The target is a bacterial carrier domain-containing protein, or possibly one domain of it: MTKQDFIEKLEQLTEAESGTFTEKTVLGETARWDSLIIVGFMAMVDESMGFAPSPKDIAKCKTIGDLLTIVSSGIKG

The starting binder is a nanobody (VHH), numbered sequentially rather than by an antibody scheme: QVQLVESGGGLVQAGDSLRLSCAASGLTDSIKFMGWFRQAPGREREFVASIFLSSGSSYGTDSVKGRFAISRDNAKNTMYLQMNSLKPEDTAVYYCAADGFSGGRLGAPYWGQGTQVTVSS

Here is the predicted structure of the unmutated complex.
């Protein structure tokens, strides 16, 4: 999937308005980021990329750019 | 209707093992993960372990890694949590959960009623 596709799926997952997220968007402040959303994110990556990122790696992420880094193997371009 | 029923909780001693079961009915193709969460008195519900239905991958939180194992019997629509080397800090109500996506959004999760696990020192 592309970087833009990933960001759009995060907007959908967190119920944010389309076009409002960037790599600098802060998790838990601008983007809703509770434990259920985090497991939902793991499921989204699992469905899209065939692997689920670990909760420990996700816990270190502060921004959407950080999330892109930990799933970079599934991102095109 | 999706229904989840937990069983297998109880009072045990530190170091003991316990196996929780979650009998699921009415699961739809929109369900993408199942998992276990727990809630100790005065604390927020926290993630314990999950299994992801597309790949079959599973993860547990660090505090239970190496001690708890999540598994699923697809023929029985039952998910299990094998809990070994139990510690007093594992004392909580354990909830089974199932969720998935509708229109790209995470749906409202389905929860069981919970099963109490008490580990005495």
């Amino acid at each position: 999937m592309t970087k833009q596709d990933f960001i759009e799926k995060l907007e959908q997952l967190t119920e944010a308005e389309s076009g409002t997220f960037t790599e600098k968007t802060v998790l838990g402040e601008t983007a809703r980021w509770d434990s259920l959303i985090i497991v939902g994110f793991m499921a989204m990556v699992d469905e899209s990329m065939g692997f689920a990122p670990s909760p420990k790696d996700i816990a270190k992420c502060k921004t959407i750019g950080d999330l892109l880094t930990i799933v970079s193997s599934g991102i095109k371009g | 209707q999706v229904q989840l029923v937990e069983s297998g909780g109880g009072l045990v001693q530190a170091g003991d093992s316990l196996r929780l079961s979650c009998a699921a009915s009415g699961l739809t193709d929109s369900i993408k993960f199942m998992g276990w969460f727990r809630q100790a008195p005065g604390r927020e519900r926290e993630f314990v372990a999950s299994i992801f239905l597309s790949s079959g991958s599973s993860y547990g939180t660090d505090s239970v890694k190496g001690r708890f194992a999540i598994s699923r019997d697809n023929a029985k629509n039952t998910m299990y949590l094998q809990m070994n080397s139990l510690k007093p800090e594992d004392t909580a109500v354990y909830y089974c959960a199932a969720d998935g996506f509708s229109g790209g959004r995470l749906g409202a999760p389905y929860w069981g009623q919970g099963t109490q696990v008490t580990v005495s020192s």

The site is mostly helical. The target's Leu36, Val39, Met42, Ala43 and Met44 form a hydrophobic face, with acidic Asp46 and Glu47 at one edge and Gln12, Leu13 and Glu15 at another. The nanobody starts with CDR1 and CDR2 across the face and the Asp46 edge, and CDR3 reaching toward Glu15. All structures and outcomes here are computed, with binding predicted from how a model scores the interface rather than measured.

The first step, F52R with S54K in CDR2, is expected to hurt. The binder's Phe52 lies against target Val39, Met42, Ala43, Asp46 and Ala52, whereas arginine keeps only a salt bridge to Asp46. Lys54 finds no lasting partner, the pose moves, and binder Ser55 loses its hydrogen bonds to Asp46. The new charge pair probably cannot repay so much lost contact.

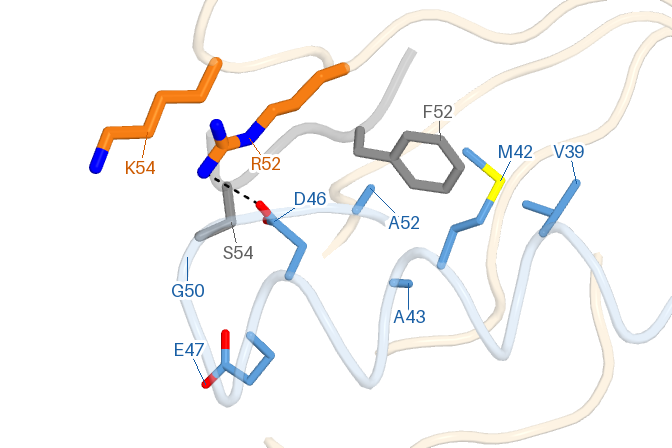
F52R and S54K near target Val39, Met42, Ala43 and Asp46, with old side chains in gray, new ones in orange and target residues in blue. The close-ups each come from a single predicted structure, whose polar contacts are dashed; a bond that most other predictions lack is treated as absent in the text.

Back on the starting design, D29S, S54R and G107S together come out ahead in the prediction. Like the serine it replaces, Arg54 hydrogen bonds to target Asp46 through the backbone, but it also reaches Glu47 and Gly50 and bonds to the Glu47 backbone. Binder positions 29 and 107 make no stable contact, so the long cationic side chain at the acidic edge is the likeliest contributor, though it is not isolated. This becomes the current lead.

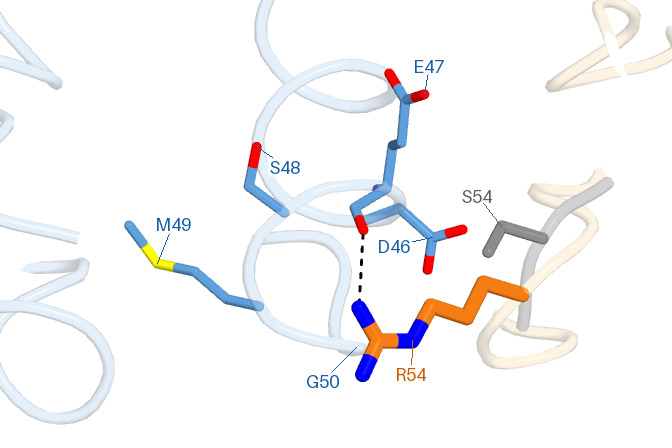
S54R beside target Asp46, Glu47 and Gly50.

Adding S55F, F101L and G103E is predicted to be very harmful. Phe55 rests on target Asp46 without serine's hydrogen bonds. In CDR3, Leu101 still meets target Ala43 and Met44, and position 103 still only grazes Gln12. Taking a hydroxyl away from a carboxylate is a plausible cost, but the substitutions cannot be separated here.

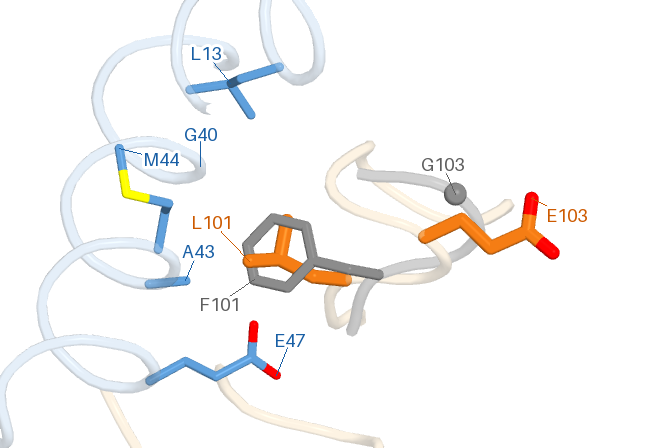
F101L and G103E with target Leu13, Ala43 and Met44.

F33M, S55I and Y59F leave the design far inferior by the score. The model cannot place this variant reliably, so there are no new contacts to read. It gives up CDR1's ring on target Val39 and Ala43, along with the hydroxyls that bond to target Asp46 and the Ala52 backbone.

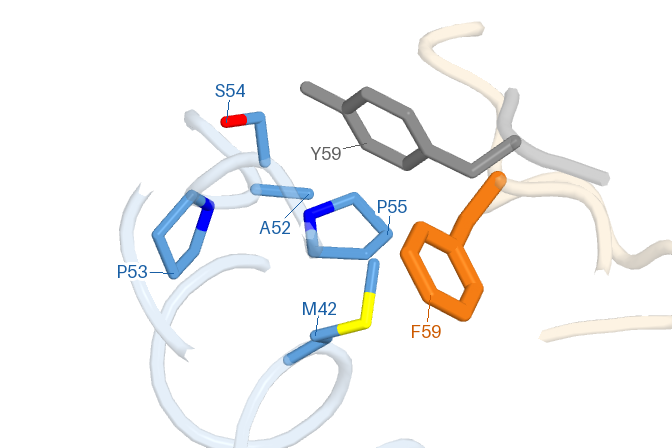
Y59F, overlaid on the earlier design's pose, near target Met42, Ala52 and Pro55.

F52L alone is expected to help. Leucine keeps target Met42, Ala43 and Asp46 while letting go of Val39 and Ala52. Around it, binder Phe33 reaches target Leu36, framework Phe47 reaches Ser35, and Ser50 meets Val39, although Arg54 loses its earlier hydrogen bonds. The smaller side chain may let the neighbors settle more closely onto the helix. F52L joins the current lead.

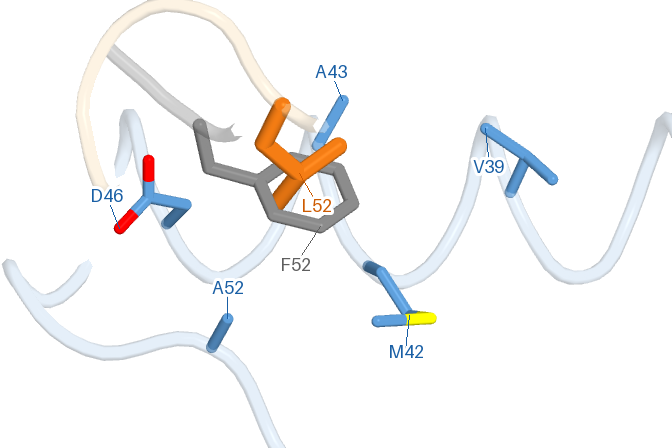
F52L among target Val39, Met42, Ala43, Asp46 and Ala52.

On its own, F101L is predicted to be harmless, with no real gain either. Leucine holds on to target Met44 but loses Gly40 and Ala43, suggesting that the full ring is dispensable here. The current lead keeps Phe101.

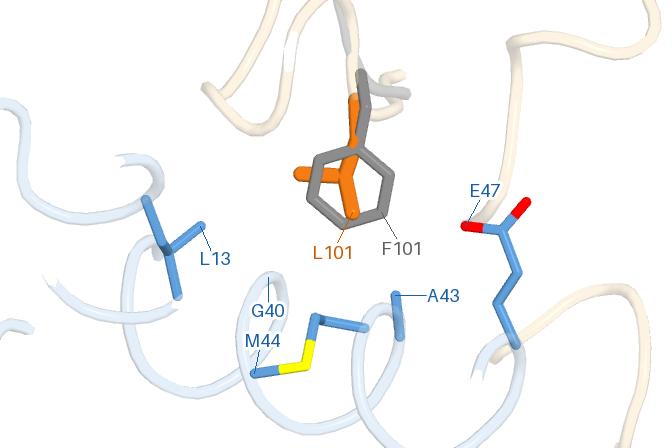
F101L facing target Gly40, Ala43 and Met44.

With L52M, the design falls far behind in the prediction. Methionine still touches target Met42 and Ala43 but not Asp46, which instead gains hydrogen bonds from binder Arg54 and Ser55. These small changes hardly explain the size of the drop, though a flexible chain may fit less snugly than leucine.

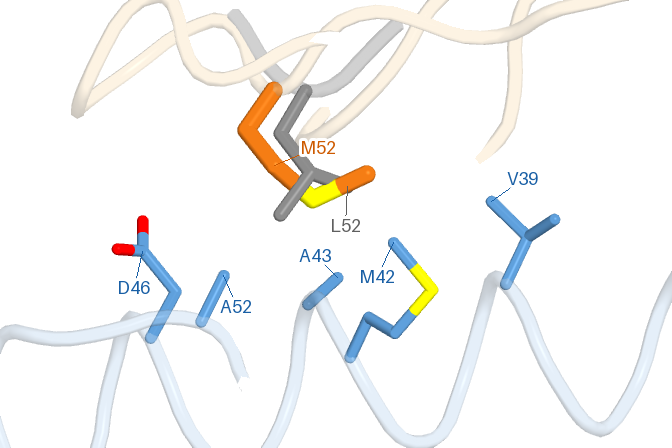
L52M beside target Met42, Ala43 and Asp46.

The pair R54N and Y59F is expected to hurt. In the current lead, Arg54 forms a salt bridge with target Asp46 and bonds to the Gly50 backbone, while asparagine offers only a hydrogen bond to Asp46. Phe59 stays on target Val39, Met42 and Pro55, but loses Ile38 and tyrosine's contact and hydrogen bond with Ser35. Either loss could be responsible.

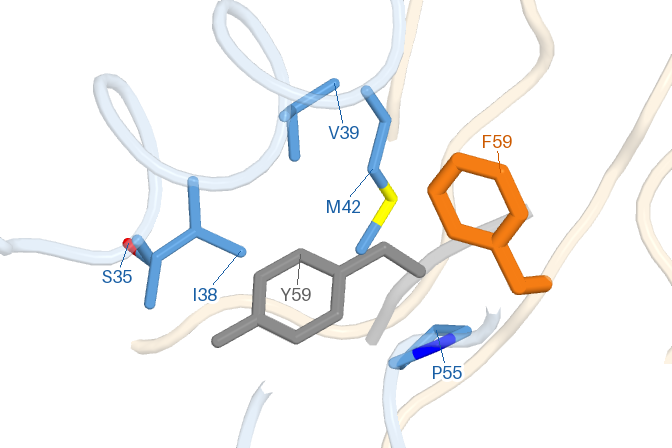
Y59F with target Ser35, Ile38, Val39, Met42 and Pro55.

L52Y is predicted to be severely harmful, and no dependable pose emerges. Since phenylalanine can occupy this spot by target Met42 and Ala43, the trouble may be the added hydroxyl, which needs both room and a polar partner.

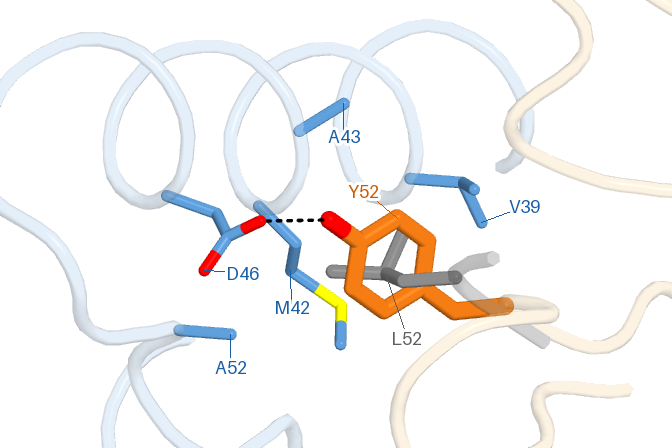
L52Y at the site formed by target Met42, Ala43 and Asp46.

Combining K32D, L52F and R54S gives a variant that is much inferior by the score. CDR1's Lys32 salt bridge to target Glu47 becomes a close approach of like charges, and Ser54 scarcely reaches Asp46. Phe52 regains target Ala52, but the neighboring contacts that came with leucine disappear. All three changes plausibly contribute.

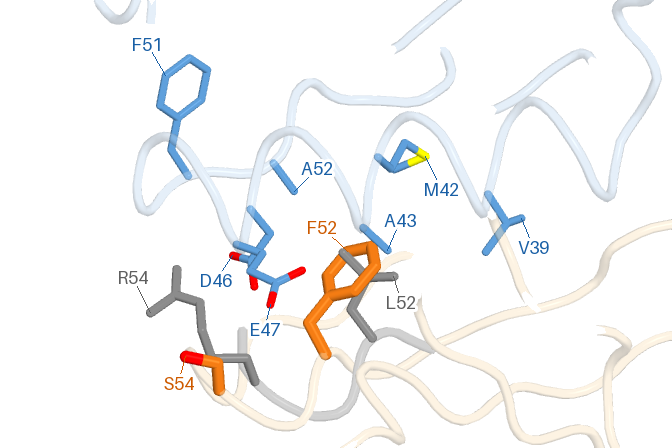
L52F and R54S near target Met42, Ala43, Asp46 and Glu47.

G104K in CDR3 comes out behind in the prediction. Glycine makes a main-chain hydrogen bond with the backbone of target Leu13, and lysine trades this for contact with Gln12. The loop may need glycine's conformational freedom to approach so closely.

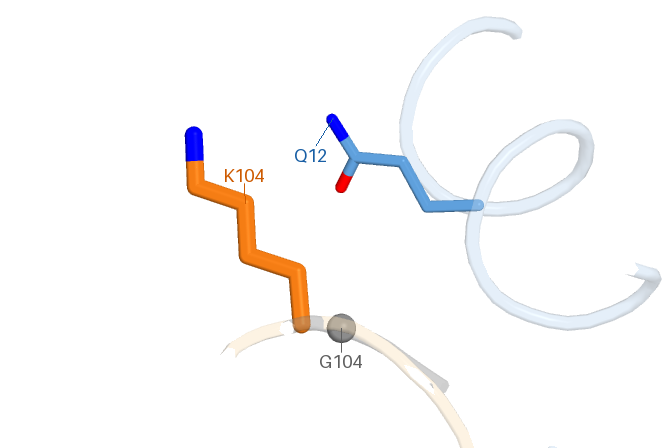
G104K next to target Gln12.

F33Y with L52I is expected to hurt badly. Tyr33 retains target Val39 but loses Leu36, while Ile52 touches the same residues as leucine. An extra hydroxyl on a hydrophobic face or isoleucine's different branching could be the cause, but the contacts do not settle it.

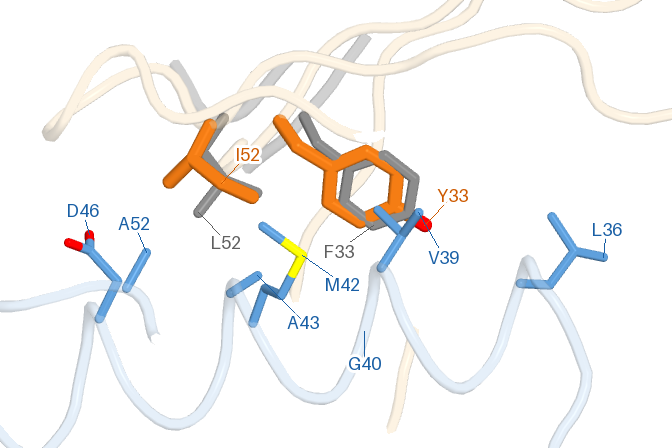
L52I and F33Y against target Leu36, Val39, Met42 and Ala43.

The prediction puts R105L behind the current lead. Arginine's salt bridge to target Glu15 gives way to leucine resting on Gln12, and binder Gly104 loses its backbone bond to target Leu13. The charge pair probably helps hold this part of CDR3 in place.

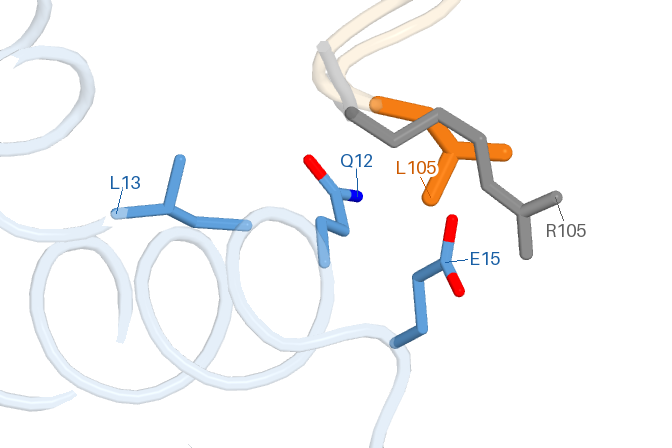
R105L near target Gln12, Leu13 and Glu15.

S50D with G103K is about level by the score and is not kept. Asp50 touches target Val39 just as serine does, and Lys103 loses glycine's faint contact with target Gln12. Neither new charge finds a partner.

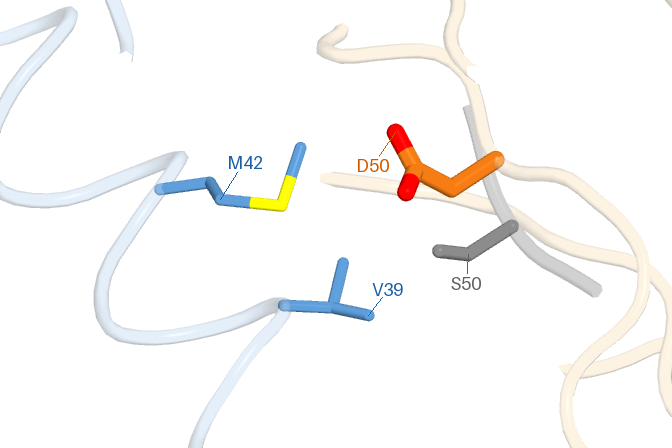
S50D beside target Val39 and Met42.

At the same CDR2 position, S50N is predicted to be harmful. Asparagine also touches target Val39, but binder Tyr59 loses its contact with target Ile38 and Val39. That disturbance may be the cost, although size alone is a poor explanation, since the similarly sized aspartate is tolerated alongside G103K.

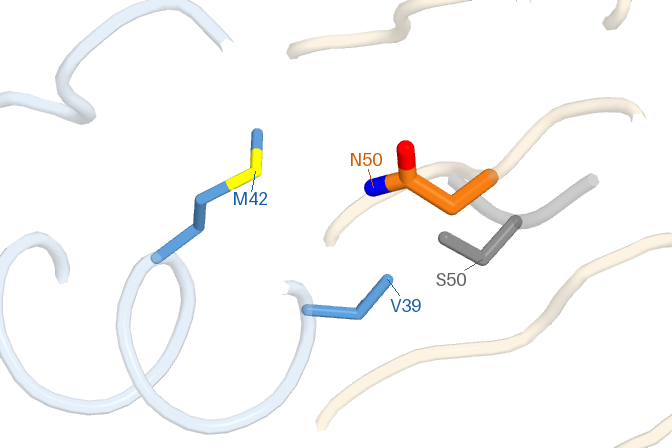
S50N beside target Val39 and Met42.

Y59V is inferior by the score. Valine reaches target Met42 and Pro55 but not Ser35, Ile38 or Val39, and across the interface binder Arg105 loses its salt bridge. A short side chain apparently cannot span the patch that tyrosine covers.

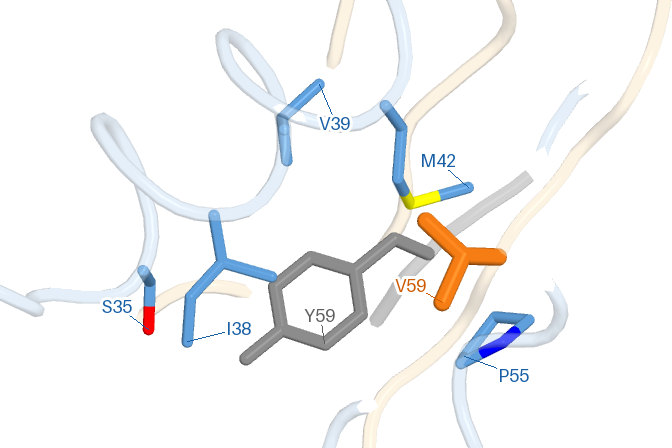
Y59V with target Ser35, Ile38, Val39, Met42 and Pro55.

Together, S58T and D99V are predicted to be helpful, and both enter the current lead. Like serine, Thr58 only brushes target Met42 and Pro55, and CDR3 position 99 has no persistent contact before or after. Binder Ser55 gains a hydrogen bond to target Asp46, but the contacts otherwise explain little. Better loop support or one less negative charge near an acidic target are possibilities.

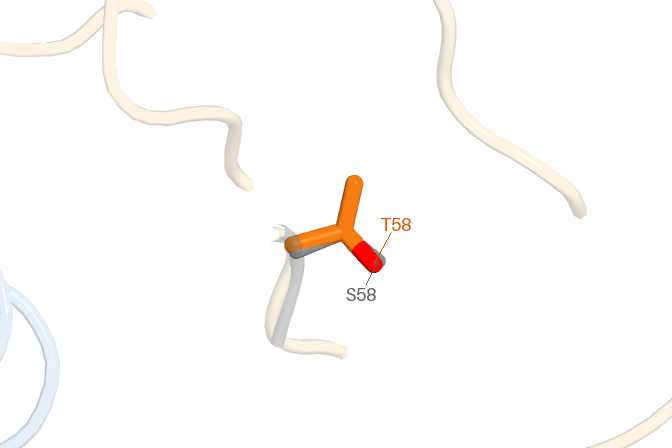
S58T, with no target residue near enough to be drawn.

F33M with Y59N comes out far behind in the prediction. Met33 keeps target Val39 but exchanges Leu36 for Gly40 and Ala43, and Asn59 retains only Met42 and Pro55. Binder Phe47, Ser50 and Leu52 also shed contacts, suggesting that removing both rings loosens the whole hydrophobic center.

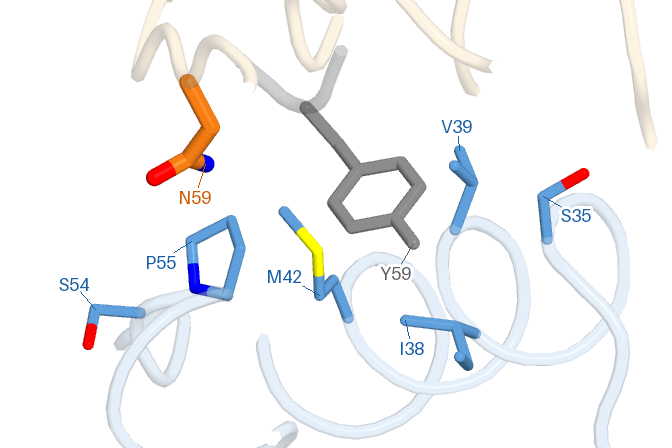
Y59N near target Ser35, Ile38, Val39, Met42 and Pro55.

By itself, F33L is expected to hurt a great deal. Leucine touches target Val39 but no longer Leu36, and binder Ser55 loses its bond to target Asp46. Hydrophobicity alone seems insufficient here, and phenylalanine's shape and reach probably matter.

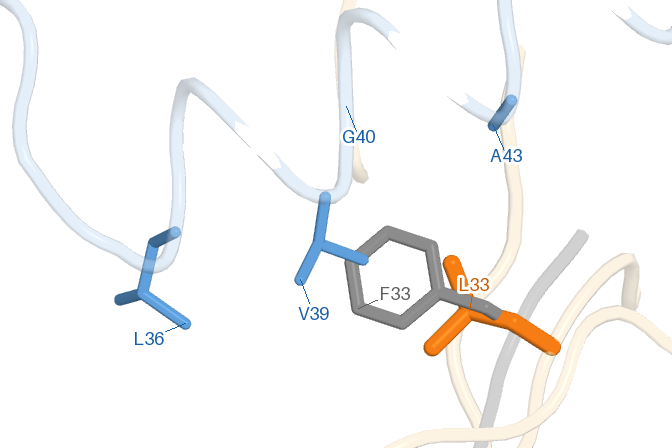
F33L facing target Leu36 and Val39.

The best design overall carries D29S, F52L, S54R, S58T, D99V and G107S. It has a confidently modelled interface and is far superior to the start by the score: QVQLVESGGGLVQAGDSLRLSCAASGLTSSIKFMGWFRQAPGREREFVASILLRSGSTYGTDSVKGRFAISRDNAKNTMYLQMNSLKPEDTAVYYCAAVGFSGGRLSAPYWGQGTQVTVSS

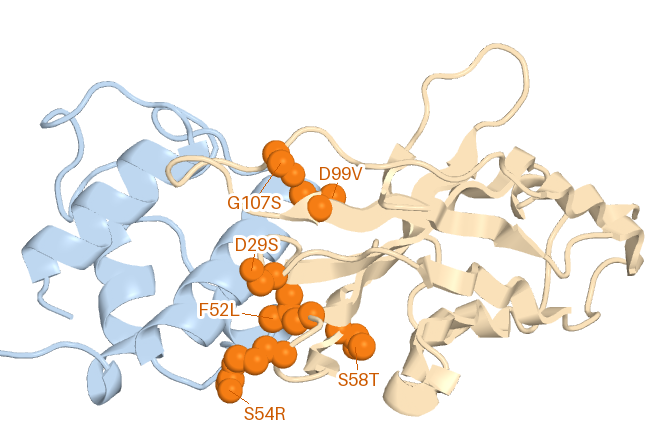
The final complex, with the target in pale blue, the binder in pale orange and side chains that differ from the start as orange spheres.

The predictions favor a closely fitted hydrophobic center. That means binder Phe33 on target Leu36 and Val39, Leu52 on Met42 and Ala43, and Tyr59 spanning Ser35 to Pro55, supported by binder Phe47, Ser50 and Leu106. Binder position 101 accepts either phenylalanine or leucine against target Met44.

Around that center, they favor positive charges facing the target's acids: binder Lys32 to Glu47, Arg54 to Asp46 and Arg105 to Glu15. They also favor binder Ser55 bonding to target Asp46 and Gly104 lying against the Leu13 backbone. The evidence for positions 32, 54 and 55 comes only from combined substitutions.

They disfavor shrinking the binder's side chains at 33 or 59, placing methionine or tyrosine at 52 or asparagine at 50, putting lysine at 104, and removing or reversing the charges at the rim.